Side-chain substitutions in a nanobody against a bacterial cyclodiphosphate synthase

Our target is 2-C-methyl-D-erythritol 2,4-cyclodiphosphate synthase, a bacterial enzyme that helps make isoprenoid precursors. The site is a helical surface and its adjoining loops, and we approach it with a nanobody of 121 residues.

Here is the target: MFRIGQSSDIHQLIQGRKLILGGVEIDHERGLLGHSDADALLHAIAESILGALALGDLGKHFPDTAKEYKNMNSLWMLQEVYKMMDKQGYKINNLDALIMIERPKMAPHIAKMRENVAAALHCDIDQVSIKATRGEKMGFVGREEGVLAQCIVLLIKK

And here is the starting binder: QVQLVETGGGLVQPGGSLRLSCTASGYTDKYVAYNWVRQAPGKGLEWLSGIMRSATFTYYVDSVKGRFTISRDNAKNTLYLQMNSLQPDDTAVYFCARSKFIGPGSEMDYWGQGTQVTVSS

Here is the predicted structure of the unmutated complex.
């Protein structure tokens, strides 16, 4: 038995924040605005899994009151979502994720992002596809105002 | 059958430093976390820091952030805790432990025997 989920997450690019995507800190003059590390990619992946399980969204499960995870916390959040999936009797079949960001280039970082996600979800790296594309100087992505991350996940009954 | 052995504990003066080591032997899963946990006299267990084997991600409890550094040498199957600026309230038995997940509250499946750290004038 299979279950499908998807999610998109948008974060603003601002000065004074670190750029962290897929658990990788990326050298850039601006980073993502949000609670904790604002990792739009990990948020989209985690929420797609919740969606596949019909468990709602991240805000329902991870309110800002979890002080021990506050600074981390997207990778640790993804581990918690894995535990929910495992408890429901599901595992990752595969996922396909996309980062829409104008600069910097994501290609040098993709392999590490895939490793981080596979580790958090206890699956093989070939079950985790992450790609990037630009806004081509159009829209909020192209004007470098923000980053969009998307994920589609397929879960399979254990 | 994983064995964890801690070394490097001892007596140190306030403000001093120690480096703890933990050598892992036996069968090891690809995606496990290694952790440092301490127990002060008369207190419960306190999770301090963790590191994933296959990821470069680390986490620290606030009370040691900036003073303690977790690291690992995969070639030697060895986990380290560099402890700087030690204070008397850091006195505890320090354990290394393995878990499936990184973070406080994780279930540890294997524990070392512990090494005593005493910070005293």
């Amino acid at each position: 038995m299979f279950r499908i989920g998807q999610s998109s997450d948008i974060h603003q690019l601002i000065q004074g924040r670190k750029l962290i995507l897929g658990g990788v800190e990326i050298d850039h003059e601006r980073g993502l605005l949000g609670h904790s590390d604002a990792d739009a990619l990990l948020h989209a992946i985690a929420e797609s899994i919740l969606g596949a399980l019909a468990l709602g969204d991240l805000g329902k499960h991870f309110p800002d009151t979890a002080k021990e995870y506050k600074n981390m916390n997207s990778l640790w959040m993804l581990q918690e979502v894995y535990k929910m999936m495992d408890k429901q009797g599901y595992k990752i079949n595969n996922l396909d994720a996309l980062i829409m960001i104008e600069r910097p280039k994501m290609a040098p970082h993709i392999a590490k992002m895939r490793e981080n996600v596979a580790a958090a979800l206890h699956c093989d790296i070939d079950q985790v596809s992450i790609k990037a594309t630009r806004g081509e100087k159009m829209g909020f992505v192209g004007r470098e105002e923000g980053v969009l991350a998307q994920c589609i996940v397929l879960l399979i009954k254990k | 059958q994983v064995q964890l052995v801690e070394t490097g504990g001892g007596l140190v003066q306030p403000g001093g430093s120690l480096r703890l080591s933990c050598t892992a032997s036996g069968y090891t899963d690809k995606y496990v976390a290694y952790n440092w946990v301490r127990q002060a006299p008369g207190k419960g267990l306190e999770w301090l820091s963790g590191i994933m084997r296959s990821a470069t991600f680390t986490y620290y409890v606030d009370s040691v952030k900036g003073r303690f550094t977790i690291s690992r040498d995969n070639a030697k199957n060895t986990l380290y805790l560099q402890m700087n600026s030690l204070q008397p309230d850091d006195t505890a038995v320090y354990f290394c432990a393995r878990s499936k997940f990184i973070g406080p509250g994780s279930e540890m499946d294997y524990w070392g025997q512990g090494t005593q750290v005493t910070v005293s004038s």

Numbering runs sequentially along each chain and follows no antibody scheme. At the outset, the binder's CDR1 loop rests on target Ala119, CDR2 reaches Met72, Leu75, Trp76 and Lys112, and CDR3 meets Gln79, Tyr82, Lys83 and His122. Every structure and binding outcome here is computed, and none is measured. We compare each candidate with the best design so far, which we call the reference, and carry its substitutions forward only if it ranks higher.

1. We begin in CDR3 with Phe101Leu and Pro104Leu, whose predicted joint effect is much weaker binding. In the reference, Phe101 lies against target Gln79, Tyr82, Lys83 and His122, while Pro104 just grazes target Trp76. The candidate cannot be placed reliably on the target, and this comparison alone cannot divide the blame between its substitutions.

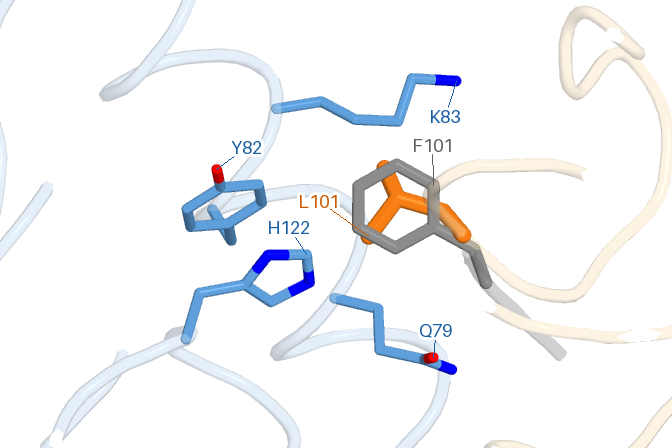
Phe101Leu is shown with the old side chain in gray, the new one in orange, and target Gln79, Tyr82, Lys83 and His122 in blue. Dashes in these pictures mark polar contacts in a single prediction; the description keeps to bonds found in a majority of the models.

2. The complex bearing Phe57Met, in CDR2, is predicted to be looser than the reference. Phe57 sits against target Leu75 and Trp76, and with methionine no dependable arrangement emerges. Both side chains are hydrophobic, so this patch may care about the flat, rigid shape of a phenyl ring.

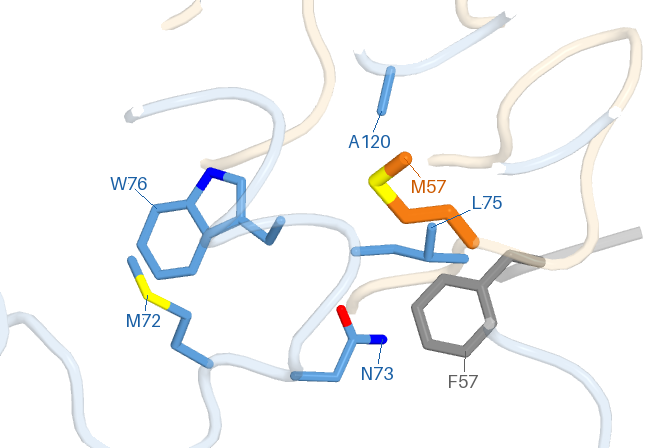
Phe57Met is shown beside target Leu75, Trp76 and Ala120.

3. Pro104Leu on its own appears, in the prediction, to impair binding severely. The proline only brushes target Trp76, yet without it the binder's placement becomes uncertain. Proline restricts the backbone, so we might infer that it holds CDR3 in shape. This substitution could account for our first result, which leaves the effect of Phe101Leu unknown.

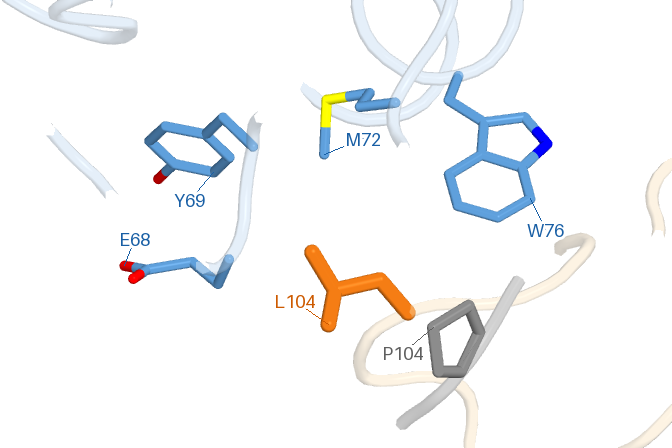
Pro104Leu is shown near target Glu68, Tyr69, Met72 and Trp76.

4. With Tyr31His installed in CDR1, we expect a far superior binder. Tyrosine rests on target Ala119. Histidine keeps that contact, reaches target His122 and forms a hydrogen bond to the backbone of Cys123, while binder Phe57 gains contact with target Asn116. The compact polar ring may fit better where the helix gives way to a loop. This candidate becomes the reference.

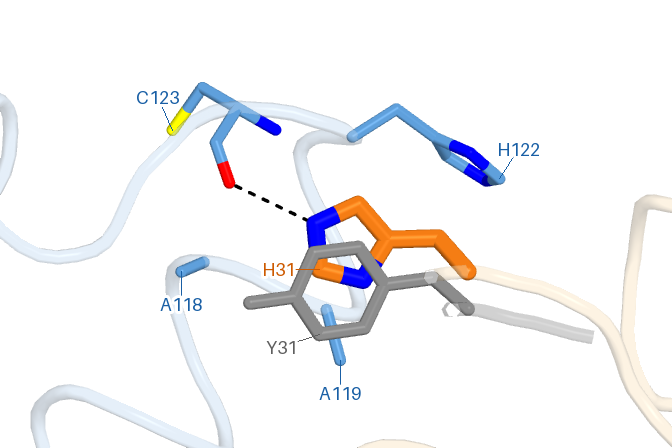
Tyr31His is shown with target Ala118, Ala119, His122 and Cys123.

5. The predicted effect of Tyr59Leu, in CDR2, is stronger binding. In the current reference, tyrosine lies against target Asn73 and Trp76, hydrogen bonding to Asn73 and to the Trp76 backbone. Leucine touches the same residues without those bonds, and binder Phe57 lets go of target Asn116. Hydrogen bonds must compete with water, so perhaps a smaller nonpolar side chain is the better bargain here. We carry Leu59 forward alongside His31.

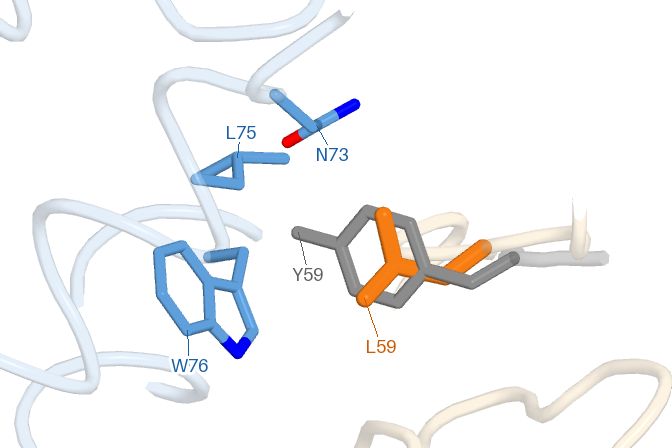
Tyr59Leu is shown beside target Asn73, Leu75 and Trp76.

6. The complex bearing Phe57Tyr is computed to be much looser than the reference. Tyrosine stays on target Leu75 and hydrogen bonds to Asn73 and the Trp76 backbone, but gives up phenylalanine's packing against Trp76. It also leans on Asn73, which binder Leu59 no longer touches. Accommodating the hydroxyl plausibly disturbs packing that is worth more than the new bonds.

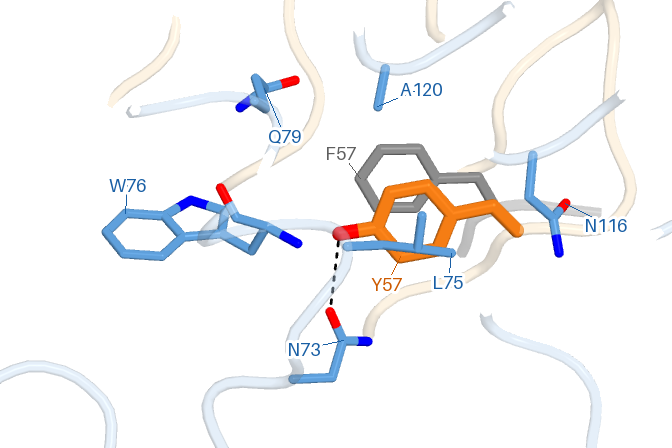
Phe57Tyr is shown among target Asn73, Leu75, Trp76 and Gln79.

7. Leu59Asp appears to impair predicted binding greatly. Leucine nestles against target Asn73 and Trp76, whereas aspartate makes only glancing contact with Trp76. A short, charged side chain that prefers water is probably a poor cover for tryptophan's broad ring.

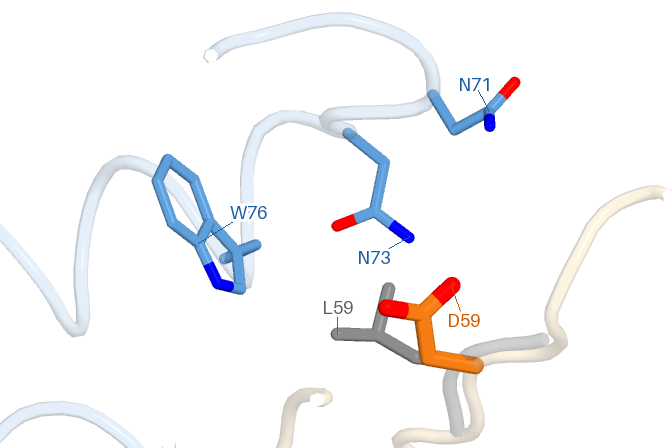
Leu59Asp is shown near target Asn71, Asn73 and Trp76.

8. With Ser106Gln installed in CDR3, we expect a roughly equivalent binder. Serine has no lasting contact with the target, and the longer glutamine hydrogen bonds to target Lys83. Elsewhere, binder Lys30 gains a salt bridge to target Asp124, and binder Leu59 loses target Asn73. These changes may cancel, or the polar contacts may simply be worth little. We keep Ser106.

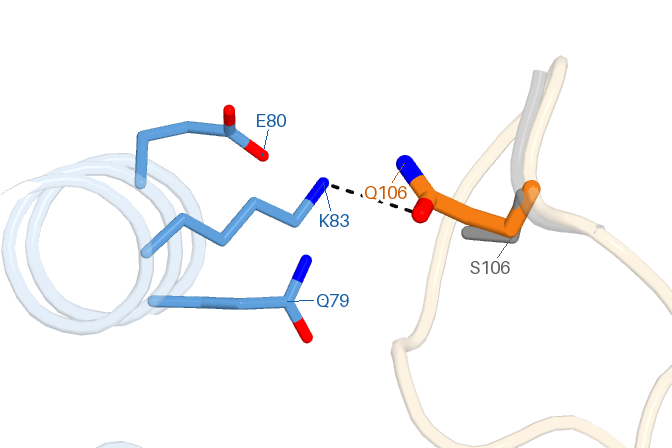
Ser106Gln is shown with target Gln79, Glu80 and Lys83.

9. The modelled effect of Lys100Asn, also in CDR3, is weaker binding. Lysine lies against target His122, and with asparagine that packing gives way to a hydrogen bond from the binder's backbone. This suggests that lysine's long hydrocarbon stem supplies useful surface that asparagine lacks.

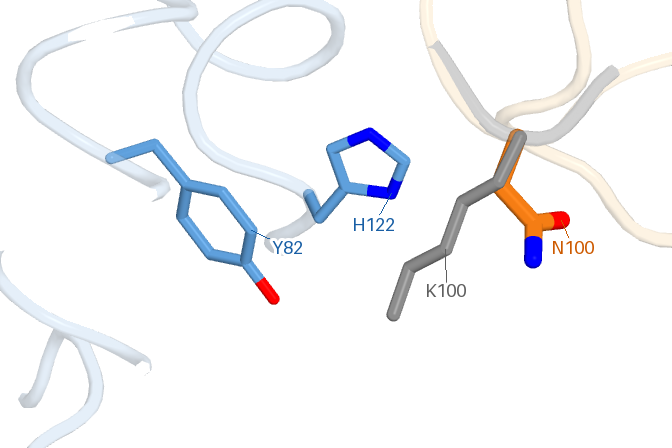
Lys100Asn is shown beside target Tyr82 and His122.

10. The complex bearing both Ala55Gly and Phe57Val is predicted to be far looser than the reference. In the reference's CDR2, Ala55 touches target Asn116 and Phe57 covers target Leu75 and Trp76. The candidate has no trustworthy position on the target. Glycine adds flexibility and valine lacks the ring's reach, so either or both could be responsible.

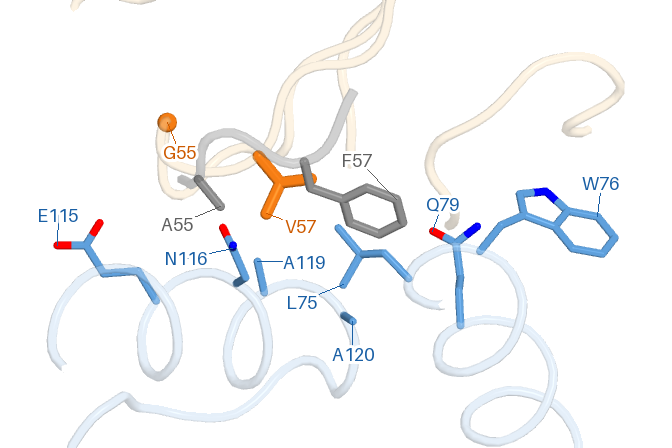
Ala55Gly and Phe57Val are shown with target Leu75, Trp76, Glu115 and Asn116.

11. His31Tyr, which restores the starting residue, appears to impair modelled binding sharply. Yet this time tyrosine matches histidine, touching target Ala119 and His122 and bonding to the Cys123 backbone, and binder Lys30 even gains a salt bridge to target Asp124. The preference for histidine agrees with candidate 4, but the contacts do not explain it.

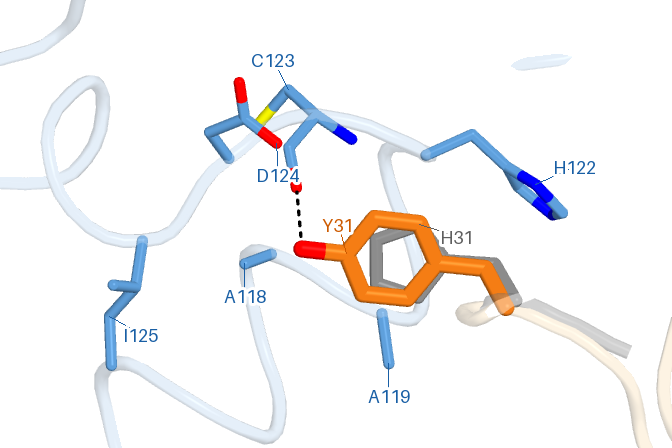
His31Tyr is shown near target Ala119, His122, Cys123 and Asp124.

12. With His31Leu installed, we expect an inferior binder. Leucine keeps contact with target His122 but loses Ala119, and its side chain cannot form the hydrogen bond to Cys123. Notice that the penalty is smaller than with tyrosine, which does form that bond. Compact size may therefore matter here as well as polarity.

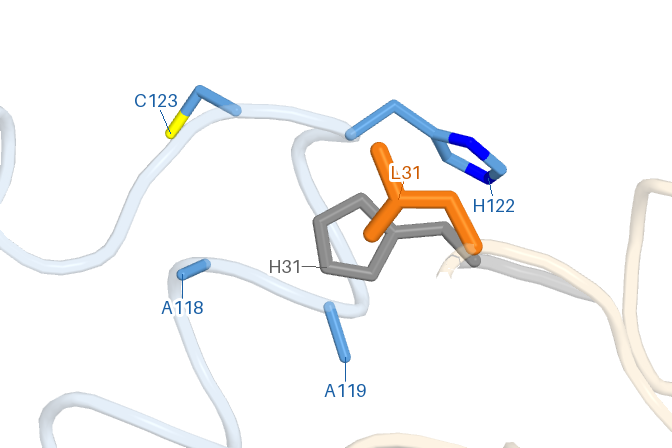
His31Leu is shown beside target Ala118, Ala119, His122 and Cys123.

13. The predicted effect of Thr56Gly together with Phe101Gly is much weaker binding. We lose the CDR2 side chain that touches target Lys112 and the CDR3 ring that spans target Gln79, Tyr82, Lys83 and His122, and no convincing complex results. The ring is the more obvious suspect, but the substitutions come together, and either glycine could also loosen its loop.

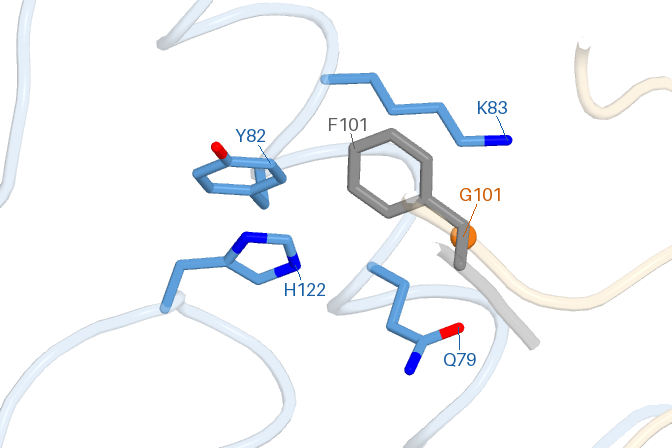
Phe101Gly is shown among target Gln79, Tyr82, Lys83 and His122.

14. The complex bearing Ile102Glu, in CDR3, is modelled as far looser than the reference. Ile102 hydrogen bonds to target Gln79 through its own backbone, which glutamate could in principle do too, yet the candidate cannot be positioned with confidence. That contact offers no explanation, though a charge in place of a hydrophobic side chain might unsettle the loop.

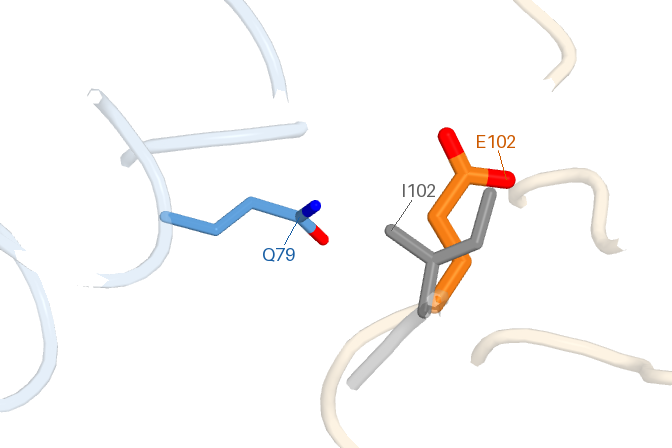
Ile102Glu is shown next to target Gln79.

15. Thr56Asp combined with Ile102Leu appears to improve predicted binding. Where threonine simply touches target Lys112, aspartate forms a salt bridge with it, and Leu102 preserves the backbone hydrogen bond to target Gln79. The charge pairing is an attractive explanation, although neither substitution is tested alone. Both go into the new reference.

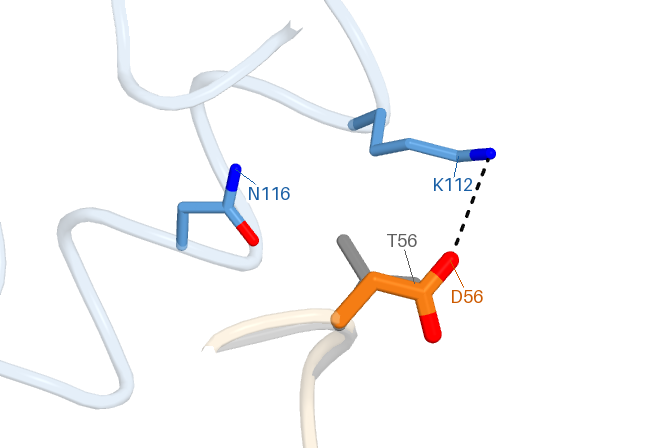
Thr56Asp is shown with target Lys112 and Asn116.

16. With Met52Phe installed in CDR2, the binder is expected to prove inferior. Methionine touches target Ala119, and phenylalanine adds Leu75, Gln79 and Ala120. Binder Phe57 also gains target Gly23 and Asn116, and the backbone of binder Lys100 bonds to target His122. However, binder His31 loses its hold on target Ala119 and Cys123, and binder Asp56 loses its salt bridge to Lys112. The bulky ring may shift the binder away from more valuable contacts, and Met52 stays.

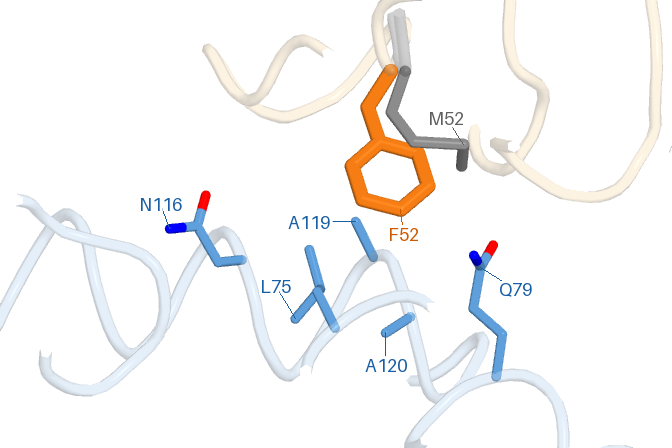
Met52Phe is shown among target Leu75, Gln79, Ala119 and Ala120.

The best design overall is candidate 15, which carries Tyr31His, Thr56Asp, Tyr59Leu and Ile102Leu. It is predicted to bind far better than the starting nanobody, and its interface is modelled with confidence.

Here is its sequence: QVQLVETGGGLVQPGGSLRLSCTASGYTDKHVAYNWVRQAPGKGLEWLSGIMRSADFTLYVDSVKGRFTISRDNAKNTLYLQMNSLQPDDTAVYFCARSKFLGPGSEMDYWGQGTQVTVSS

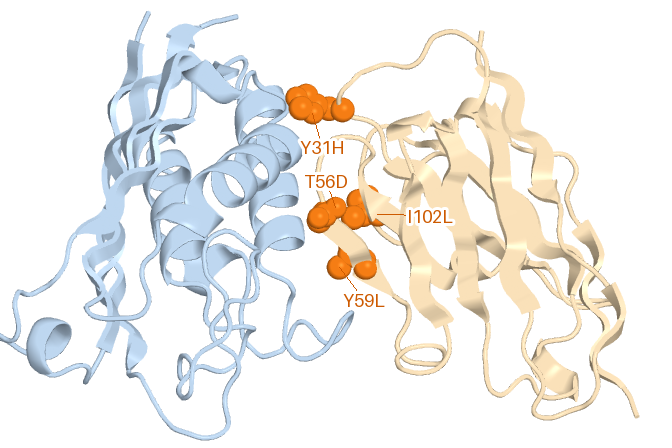
The whole final complex is shown with the target in pale blue, the binder in pale orange, and the side chains that differ from the start as orange spheres.

So what does this target want from a binder? In CDR1, the predictions favor histidine at 31, against target Ala119, His122 and the Cys123 backbone. In CDR2, they favor phenylalanine at 57 over target Leu75, Trp76 and Ala120, leucine at 59 beside Asn73 and Trp76, and flexible methionine at 52 on Ala119. In CDR3, they favor lysine's long side chain at 100 against target His122, and proline at 104. Phe101 spans target Gln79, Tyr82, Lys83 and His122 and seems worth keeping, though it is never changed alone. Aspartate at 56, facing target Lys112, and leucine at 102, whose backbone meets target Gln79, are favored as a pair.

The same predictions advise against negative charge at binder positions 59 and 102, tyrosine or leucine at 31, tyrosine or methionine at 57, a bulky ring at 52, and trading Pro104 for leucine. Above all, they favor side chains that fit without disturbing their neighbours, since an added contact or hydrogen bond does not by itself bring stronger predicted binding.